A tryptophan on a helix, next in sequence to an aspartate, is the landmark of this site on the L-amino acid N-acyltransferase YncA from Haloarchaeobius. The pair typifies a surface rich in aromatic and acidic side chains, and the binder designed against it is a nanobody.

Target sequence: MPDYIVREAEQADASGIQRVARAGWHAAYDDAMGSDTVDDCIDDWYDHETVAGAITDDDIDYLVATAEDRVVGYASAGPTDDDRPEAVAGLYSIYVHPDRWGAGIGTTLLERCTGRLRERGFEHLCLRVIATNEVGISFYRSHGFEKTGEEAAELKGQSLDEYEFARAL

Starting nanobody: QVQLQESGGGLVQAGGSLRLSCAASGTNFSKHEMGWYRQAPGKQREWVAGIASDGRTYYADFVKGRFTISRDNAKNTVFLQMNSLKPEDTAVYYCNRGQSPDTYYRLPWGKGTQVTVSS

Backbone model:
């Protein structure tokens, strides 16, 4: 039996989600953005109210992986903005604590998210990833995503290259 | 339910000034970075300026000290003071939450406010 459980997120998971996001972002982005900027982004985008709001939003599928009653991974997905066809969903985030990489947690989270999105009638899944996030890009390619575009992203006054990936559901 | 409303644009002579406002309803943005963006006809929307929740400000290189972003969290409002305007600044200006590198989720874009700078 795996030593982790994937389940729907609950509001009480919000601080565990932030902790995992902080570790994952530092691992992926410190070289590109700087450690202080990463912490600022986490404080902005993973504050308790933002995460709890996303968890209670009926349009968002939010999942956690837990081991020994601790959040070790999470994923969130749902509709994209109005500029995309309605049949296209977005993978908003997927992270596994770096200490737990290689145990299949990310694959299980992604498979559960795609299953839920497919049941909702979505036909395609898109995501954005910083071009220097080699671990993330490798993961997406191994799960059938293909690069569909690139653009500059502006974060805390820094310009970073960002790729768009997509796959059929 | 969540709406962003930009205002303060208009027609102005080169060298003039405008002050743009962006009001949000249906959400509280005081804990988030907010930004101004612009889109000229036939071009992609581009980032102009950002302001962090703690008040730190960031600007695109083309601003060259001419614009100042500020916020009033009590009024859920962000401002862009634009001075020394050039014809190249002609565009529709939009506000939104700062972009996260790993999410598609943004507030819906407002209609923007037109800035037209004549020579």
């Amino acid at each position: 039996m795996p030593d982790y459980i994937v389940r729907e997120a609950e509001q009480a998971d919000a601080s565990g989600i932030q902790r995992v996001a902080r570790a994952g972002w530092h691992a992926a982005y410190d070289d590109a953005m700087g450690s202080d900027t990463v912490d600022d982004c986490i404080d902005d985008w993973y504050d308790h109210e933002t995460v709890a709001g996303a968890i209670t939003d009926d349009d968002i599928d939010y999942l956690v992986a837990t081991a020994e009653d601790r959040v070790v991974g999470y994923a969130s997905a749902g509709p994209t903005d109005d500029d995309r066809p309605e049949a296209v969903a977005g993978l908003y985030s997927i992270y596994v604590h770096p200490d737990r990489w290689g145990a299949g947690i990310g694959t299980t989270l992604l498979e559960r998210c795609t299953g839920r999105l497919r049941e909702r009638g979505f036909e395609h899944l898109c995501l954005r990833v910083i071009a220097t996030n080699e671990v993330g890009i490798s993961f997406y390619r191994s799960h059938g995503f293909e690069k569909t575009g690139e653009e500059a992203a502006e974060l805390k006054g820094q310009s970073l290259d960002e790729y768009e990936f997509a796959r059929a559901l | 339910q969540v709406q962003l409303q930009e205002s303060g644009g208009g027609l102005v002579q080169a060298g003039g000034s405008l002050r743009l406002s962006c009001a949000a309803s249906g959400t509280n943005f005081s804990k988030h970075e907010m930004g101004w963006y612009r889109q000229a006809p036939g071009k992609q929307r581009e980032w102009v300026a950002g302001i962090a929740s703690d008040g730190r400000t960031y600007y695109a290189d083309f601003v060259k000290g001419r614009f100042t972003i500020s916020r009033d969290n009590a009024k859920n409002t962000v401002f862009l003071q634009m001075n020394s305007l050039k014809p190249e600044d002609t565009a529709v200006y939009y506000c939104n939450r700062g972009q996260s590198p790993d999410t598609y989720y943004r507030l819906p874009w407002g209609k923007g406010t037109q800035v037209t700078v004549s020579s």

Numbering runs sequentially along each chain and follows no antibody scheme. The tryptophan, target W45, lies against R97 and S100 of the nanobody's CDR3, while CDR1 and CDR2 meet target D40, D44 and K156. All structures and binding changes here are computed rather than measured. Each design is compared with the template, the best sequence up to that point.

## Design 1

In the R56K/P101Y variant, predicted binding is weaker than in the template. Originally R56 in CDR2 forms a salt bridge with target D40, and P101 in CDR3 rests on target W25, I130 and L155. The variant cannot be placed reliably, so contacts cannot explain the loss.

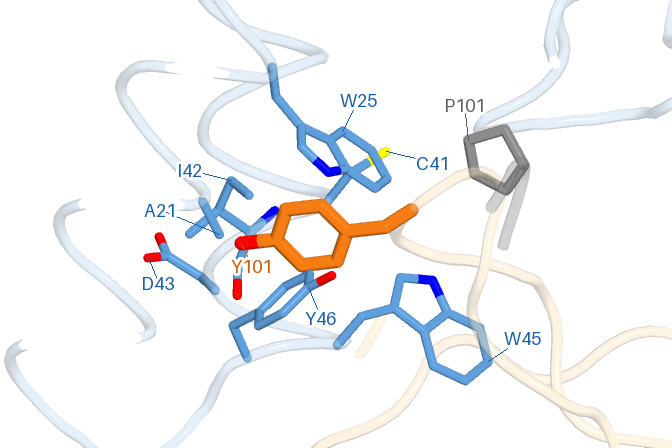
P101Y laid onto the template's pose near target W25 and W45, with the old side chain gray, the new one orange and target residues blue. Throughout, dashed lines are the polar contacts of just the one model drawn; the text follows the consensus of the predictions, so the two can differ.

## Design 2

Computed affinity following G98I/D102N turns out about unchanged, and the template stays. In CDR3, I98 only grazes target W45 and E154. N102 keeps the aspartate's hydrogen bond to target Y95 but loses contact with W25, which suggests that a negative charge is dispensable here.

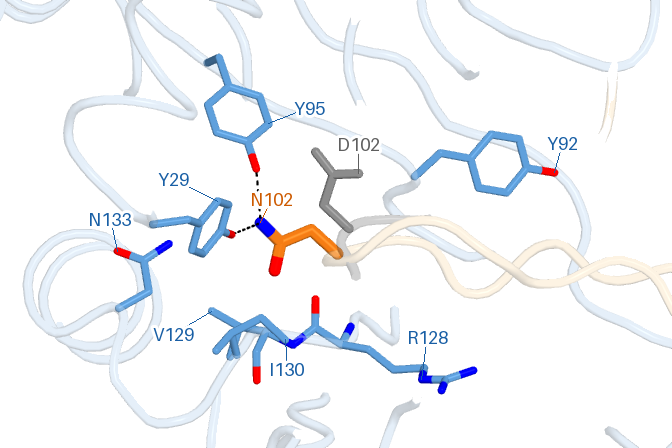
D102N among target Y29, Y95 and R128.

## Design 3

After S53Y/D102V, the expected affinity is lower. The substitutions remove the groups that hydrogen-bond from S53 in CDR2 to target D44 and from D102 to target W25 and Y95. No dependable pose emerges, and either change could be responsible.

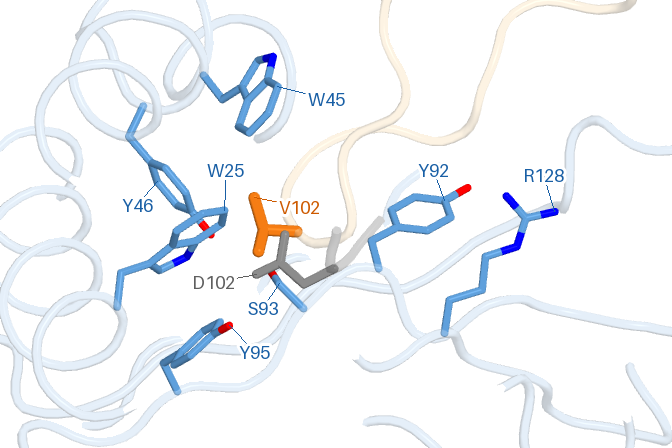
D102V with target W25, Y92 and Y95.

## Design 4

The A52M/D102E mutant looks like a large improvement in predicted binding and becomes the template. In CDR2, A52 hardly reaches target K156, whereas M52 lies against target D40. E102, one methylene longer than aspartate, keeps the hydrogen bond to target Y95 and exchanges W25 for Y29. Added reach plausibly helps at both positions, although their contributions cannot be separated.

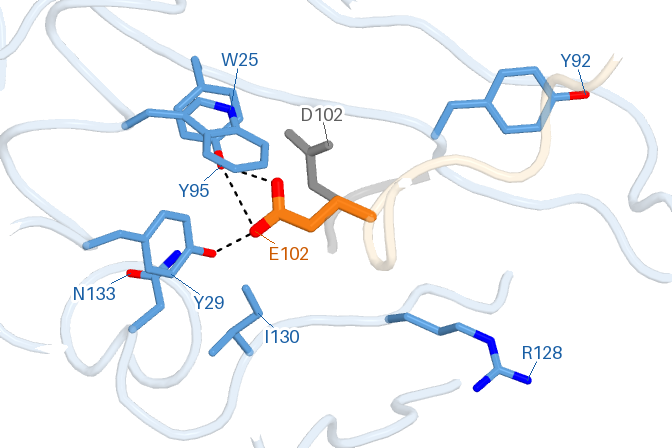
D102E with target W25, Y29 and Y95.

## Design 5

In the R56K/R97Y variant, modelled binding is far weaker. K56 preserves the salt bridge to target D40. Y97, however, makes no lasting contact, where arginine pairs with target D44, leans on W45 and hydrogen-bonds to T50. Position 97 is therefore the likelier cause.

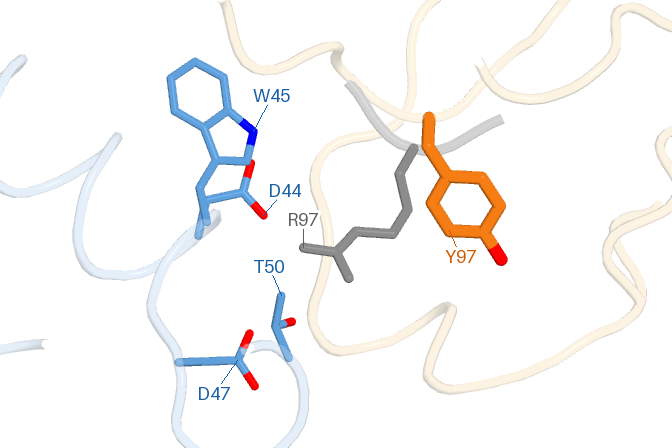
R97Y beside target D44, W45 and T50.

## Design 6

Predicted affinity following G98S/Y104M turns out higher, and both substitutions are carried forward. S98 keeps glycine's backbone hydrogen bond to target W45. M104 in CDR3 retains most of the tyrosine's packing, including target Y92 and C126 to R128, and neighbouring Y105 gains a hydrogen bond to target D57. A flexible side chain may let the loop settle better on these strands, though the serine could also contribute.

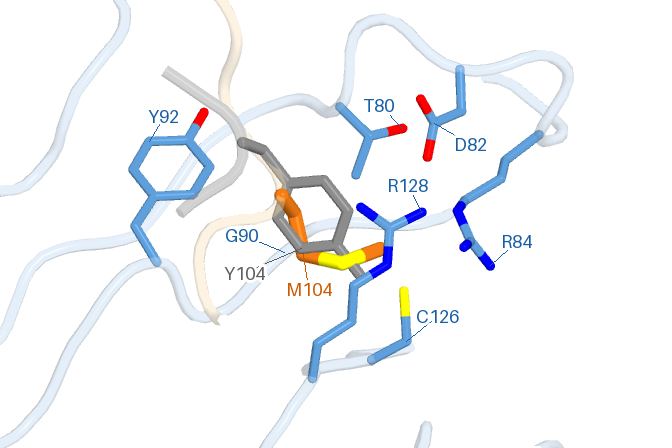
Y104M with target T80, Y92, C126 and R128.

## Design 7

After R97K/E102M, the computed affinity is higher, and this variant becomes the template. K97 keeps the hydrogen bond to target T50 but gives up D44. M102 trades glutamate's hydrogen bonds for packing against target W25, Y29 and I130, and its backbone bonds to target E162. Nanobody R106 also gains a salt bridge to target D82. The aromatic pocket may prefer methionine because burying it costs less than burying a carboxylate.

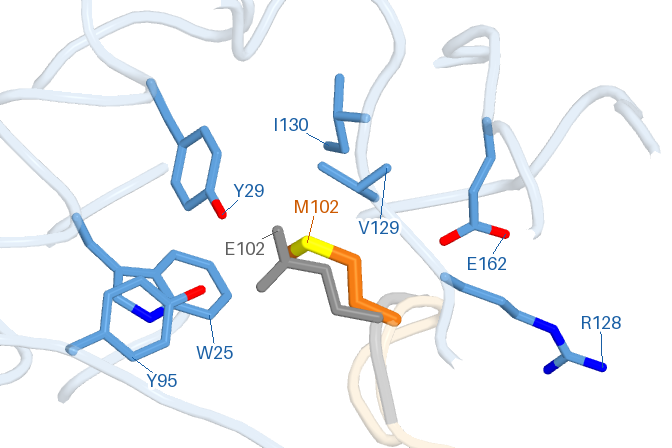
E102M among target W25, Y29, I130 and E162.

## Design 8

The Y58Q/S100V mutant looks like a large step backward in predicted binding. In the template, Y58 in CDR2 covers target K156 and G157, and S100 sits against target W45. Losing the ring or adding a branched side chain could each do harm, but the variant's pose is too uncertain to tell.

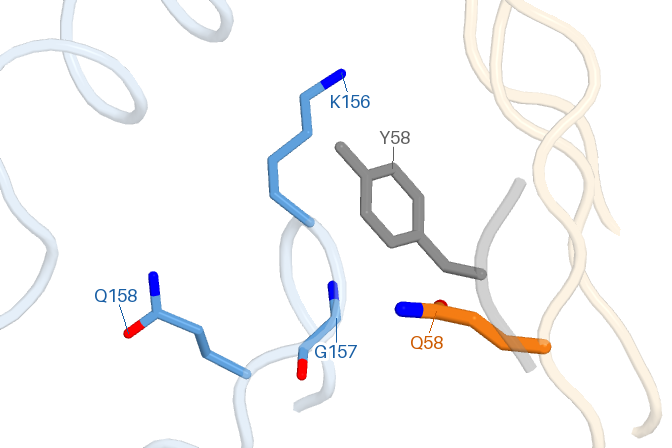
Y58Q beside target K156, G157 and Q158.

## Design 9

In the H32R/Y105R variant, binding is predicted to be weaker. R32 in CDR1 forms salt bridges with target D44 and D47, where histidine hydrogen-bonds to D44. R105 turns the hydrogen bond with target D57 into a salt bridge. Nanobody M104 loses contact with target Y92, but otherwise the contacts do not explain the decline. Charge pairs on an acidic surface need not repay the cost of shedding water.

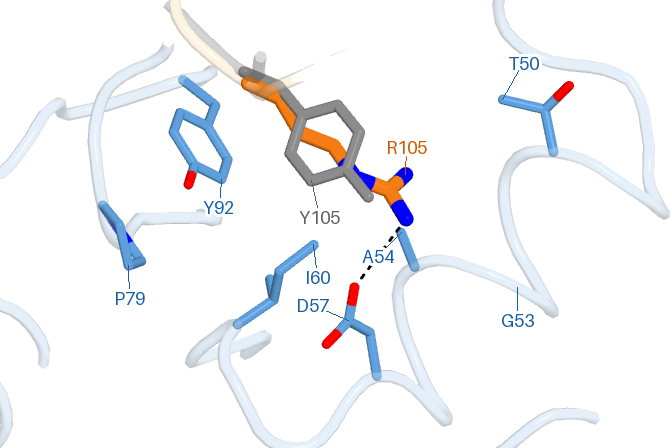
Y105R with target D57, I60 and Y92.

## Design 10

Modelled affinity following Q99Y/S100W turns out far lower. In the template's CDR3, Q99 only brushes target W45, while S100 fits against it. The aromatic rings may crowd this stretch of the loop, although no reliable pose is available to confirm that.

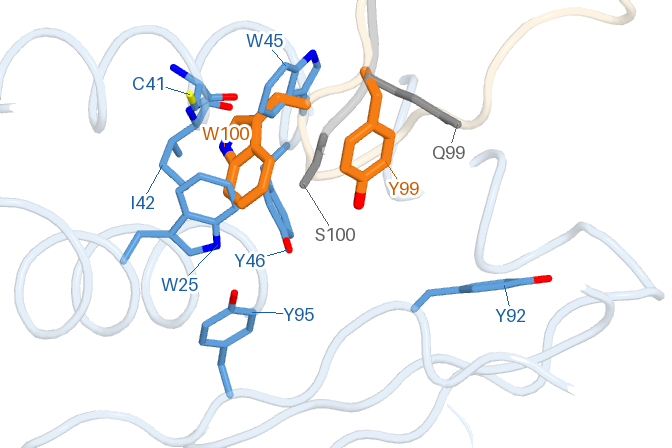
Q99Y/S100W laid onto the template's pose near target W25, W45 and Y46.

## Design 11

After M102D/M104Y, which restores the starting residues at both positions, the expected affinity is much lower. D102 engages target Y95 but abandons W25, Y29 and I130. Y104 hydrogen-bonds to target R84 and E164, yet loses Y92 and the backbone bond to D81. Nanobody Y105 also leaves target D57 and I60. The new polar contacts apparently cannot replace the fit of the methionine pair.

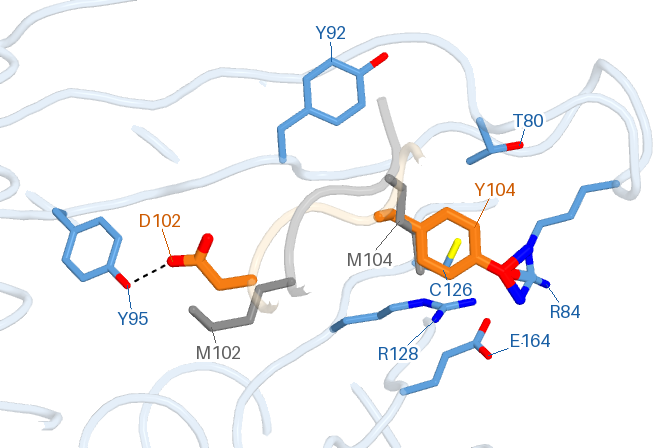
M102D/M104Y with target R84, Y92, Y95 and E164.

## Design 12

The Y58W/Y105H mutant looks about level with the template in predicted binding and is not adopted. W58 covers target K156 and G157 as tyrosine does. H105 stays on target I60 and Y92 without the hydrogen bond to D57, and nanobody R106 loses its salt bridge to target D82. Ring packing may matter more here than those polar links.

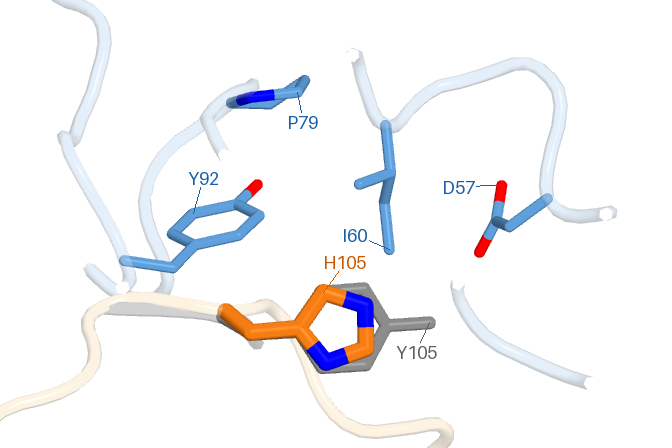
Y105H with target D57, I60, P79 and Y92.

## Design 13

In the T27A/P101N variant, computed binding is far weaker. T27 in CDR1 has no persistent partner, whereas P101 rests on target A153 and L155. Loss of proline's rigidity and nonpolar surface is the more plausible cause, but the variant yields no trustworthy structure.

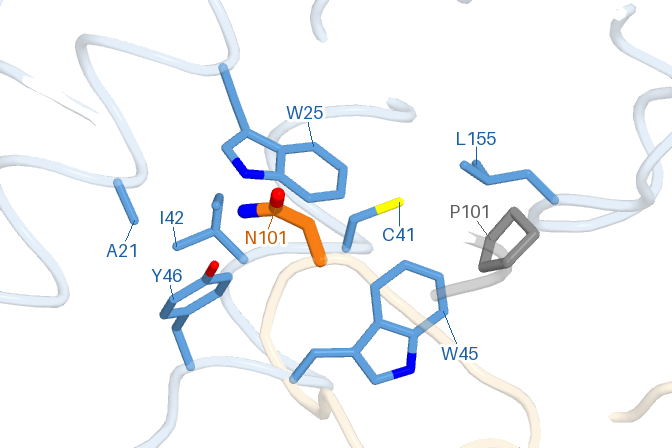
P101N laid onto the template's pose near target W25, W45 and L155.

## Design 14

Predicted affinity following M52D/M104R turns out much lower. D52 leaves target D40 and pairs with K156, but sits near the like charge of D44. Of the methionine's broad contact, R104 keeps only target Y92. The nanobody shifts, and its H32 and E33 lose their hydrogen bonds to target D44. Charged groups seem poor substitutes for this packing.

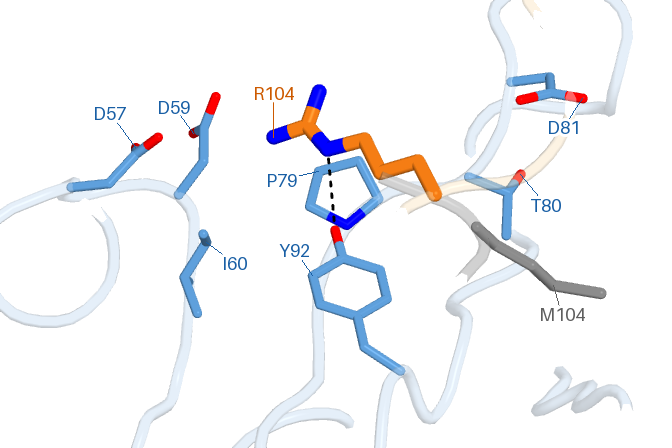
M104R with target T80, D81 and Y92.

## Design 15

After M52R/S100R, the modelled affinity is far lower. R52 adds salt bridges to target D40 and D44 but approaches the positive K156. R100 stays on target W45 and adds hydrogen bonds to Y46 and S93. Meanwhile nanobody H32 and E33 lose their hydrogen bonds to target D44, which may outweigh the gains.

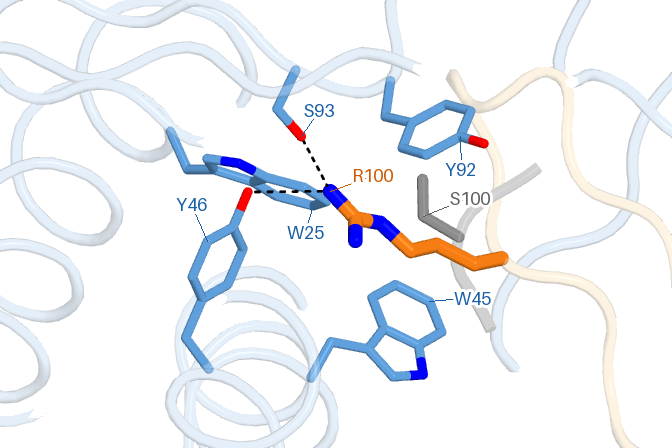
S100R among target W45, Y46 and S93.

## Design 16

The M102Y/R106Y mutant looks like a major setback for predicted binding. Y102 lies against target R128 and E162 instead of W25, Y29 and I130, perhaps because a rigid ring cannot follow methionine into the pocket. Y106 loses the arginine's contacts with target D81 and D82, and the pose shifts.

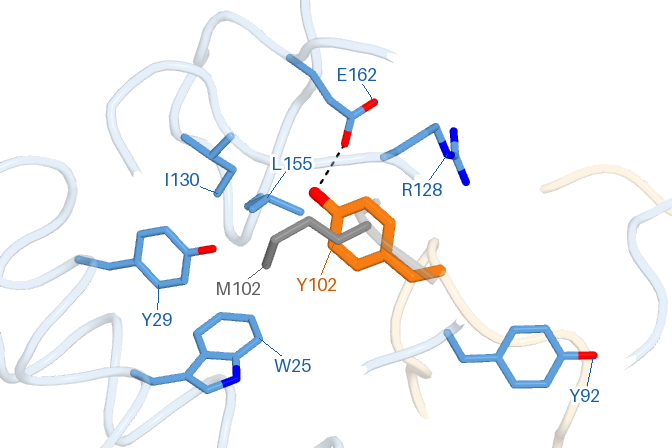
M102Y with target W25, Y29, R128 and E162.

## Design 17

In the R56K/S98L variant, binding is expected to be far weaker. The template links R56 to target D40 and the S98 backbone to target W45, but the variant finds no well-defined position. The cause is unresolved, since lysine keeps the salt bridge in design 5 and a bulky isoleucine at 98 is tolerated in design 2.

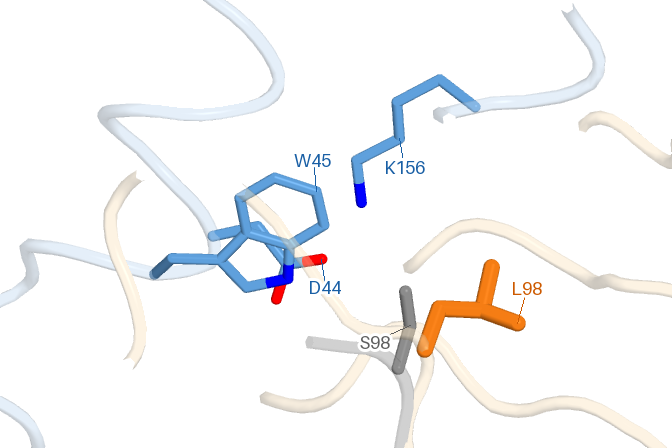
S98L laid onto the template's pose near target D44, W45 and K156.

## What the predictions favor

The best sequence overall is design 7, which carries A52M/R97K/G98S/D102M/Y104M. It is predicted to bind far better than the starting nanobody, and its interface is modelled with confidence.

Final nanobody: QVQLQESGGGLVQAGGSLRLSCAASGTNFSKHEMGWYRQAPGKQREWVAGIMSDGRTYYADFVKGRFTISRDNAKNTVFLQMNSLKPEDTAVYYCNKSQSPMTMYRLPWGKGTQVTVSS

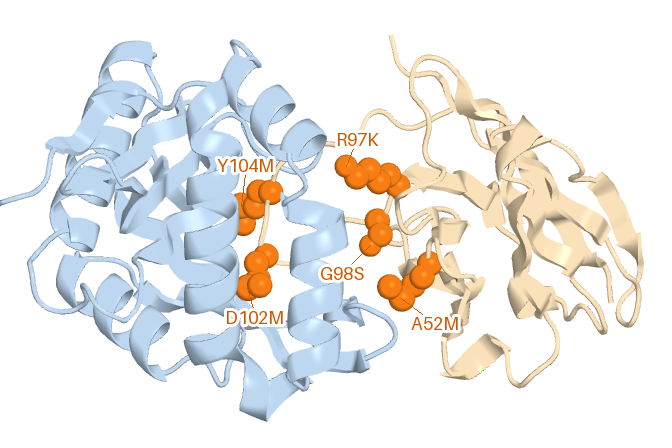
The final complex, with the target pale blue, the nanobody pale orange and side chains that differ from the start shown as orange spheres.

The predictions favor long, flexible, uncharged side chains at nanobody positions 52, 102 and 104, although substitutions always come in pairs and individual roles remain inferences. M102 fills the pocket of target W25, Y29 and I130, M104 spreads over target Y92 and C126 to R128, and M52 rests on target D40.

Around this core, the favored nanobody keeps a small S100 against target W45, proline at 101, and rings at 58 and 105. Its H32 hydrogen-bonds to target D44, and its basic residues at 56, 97 and 106 reach target D40, T50 and D82, respectively. The predictions argue against charge at 52 or 104, extra bulk at 100, tyrosine at 97 or 102, and arginines added merely to match the target's acidic surface.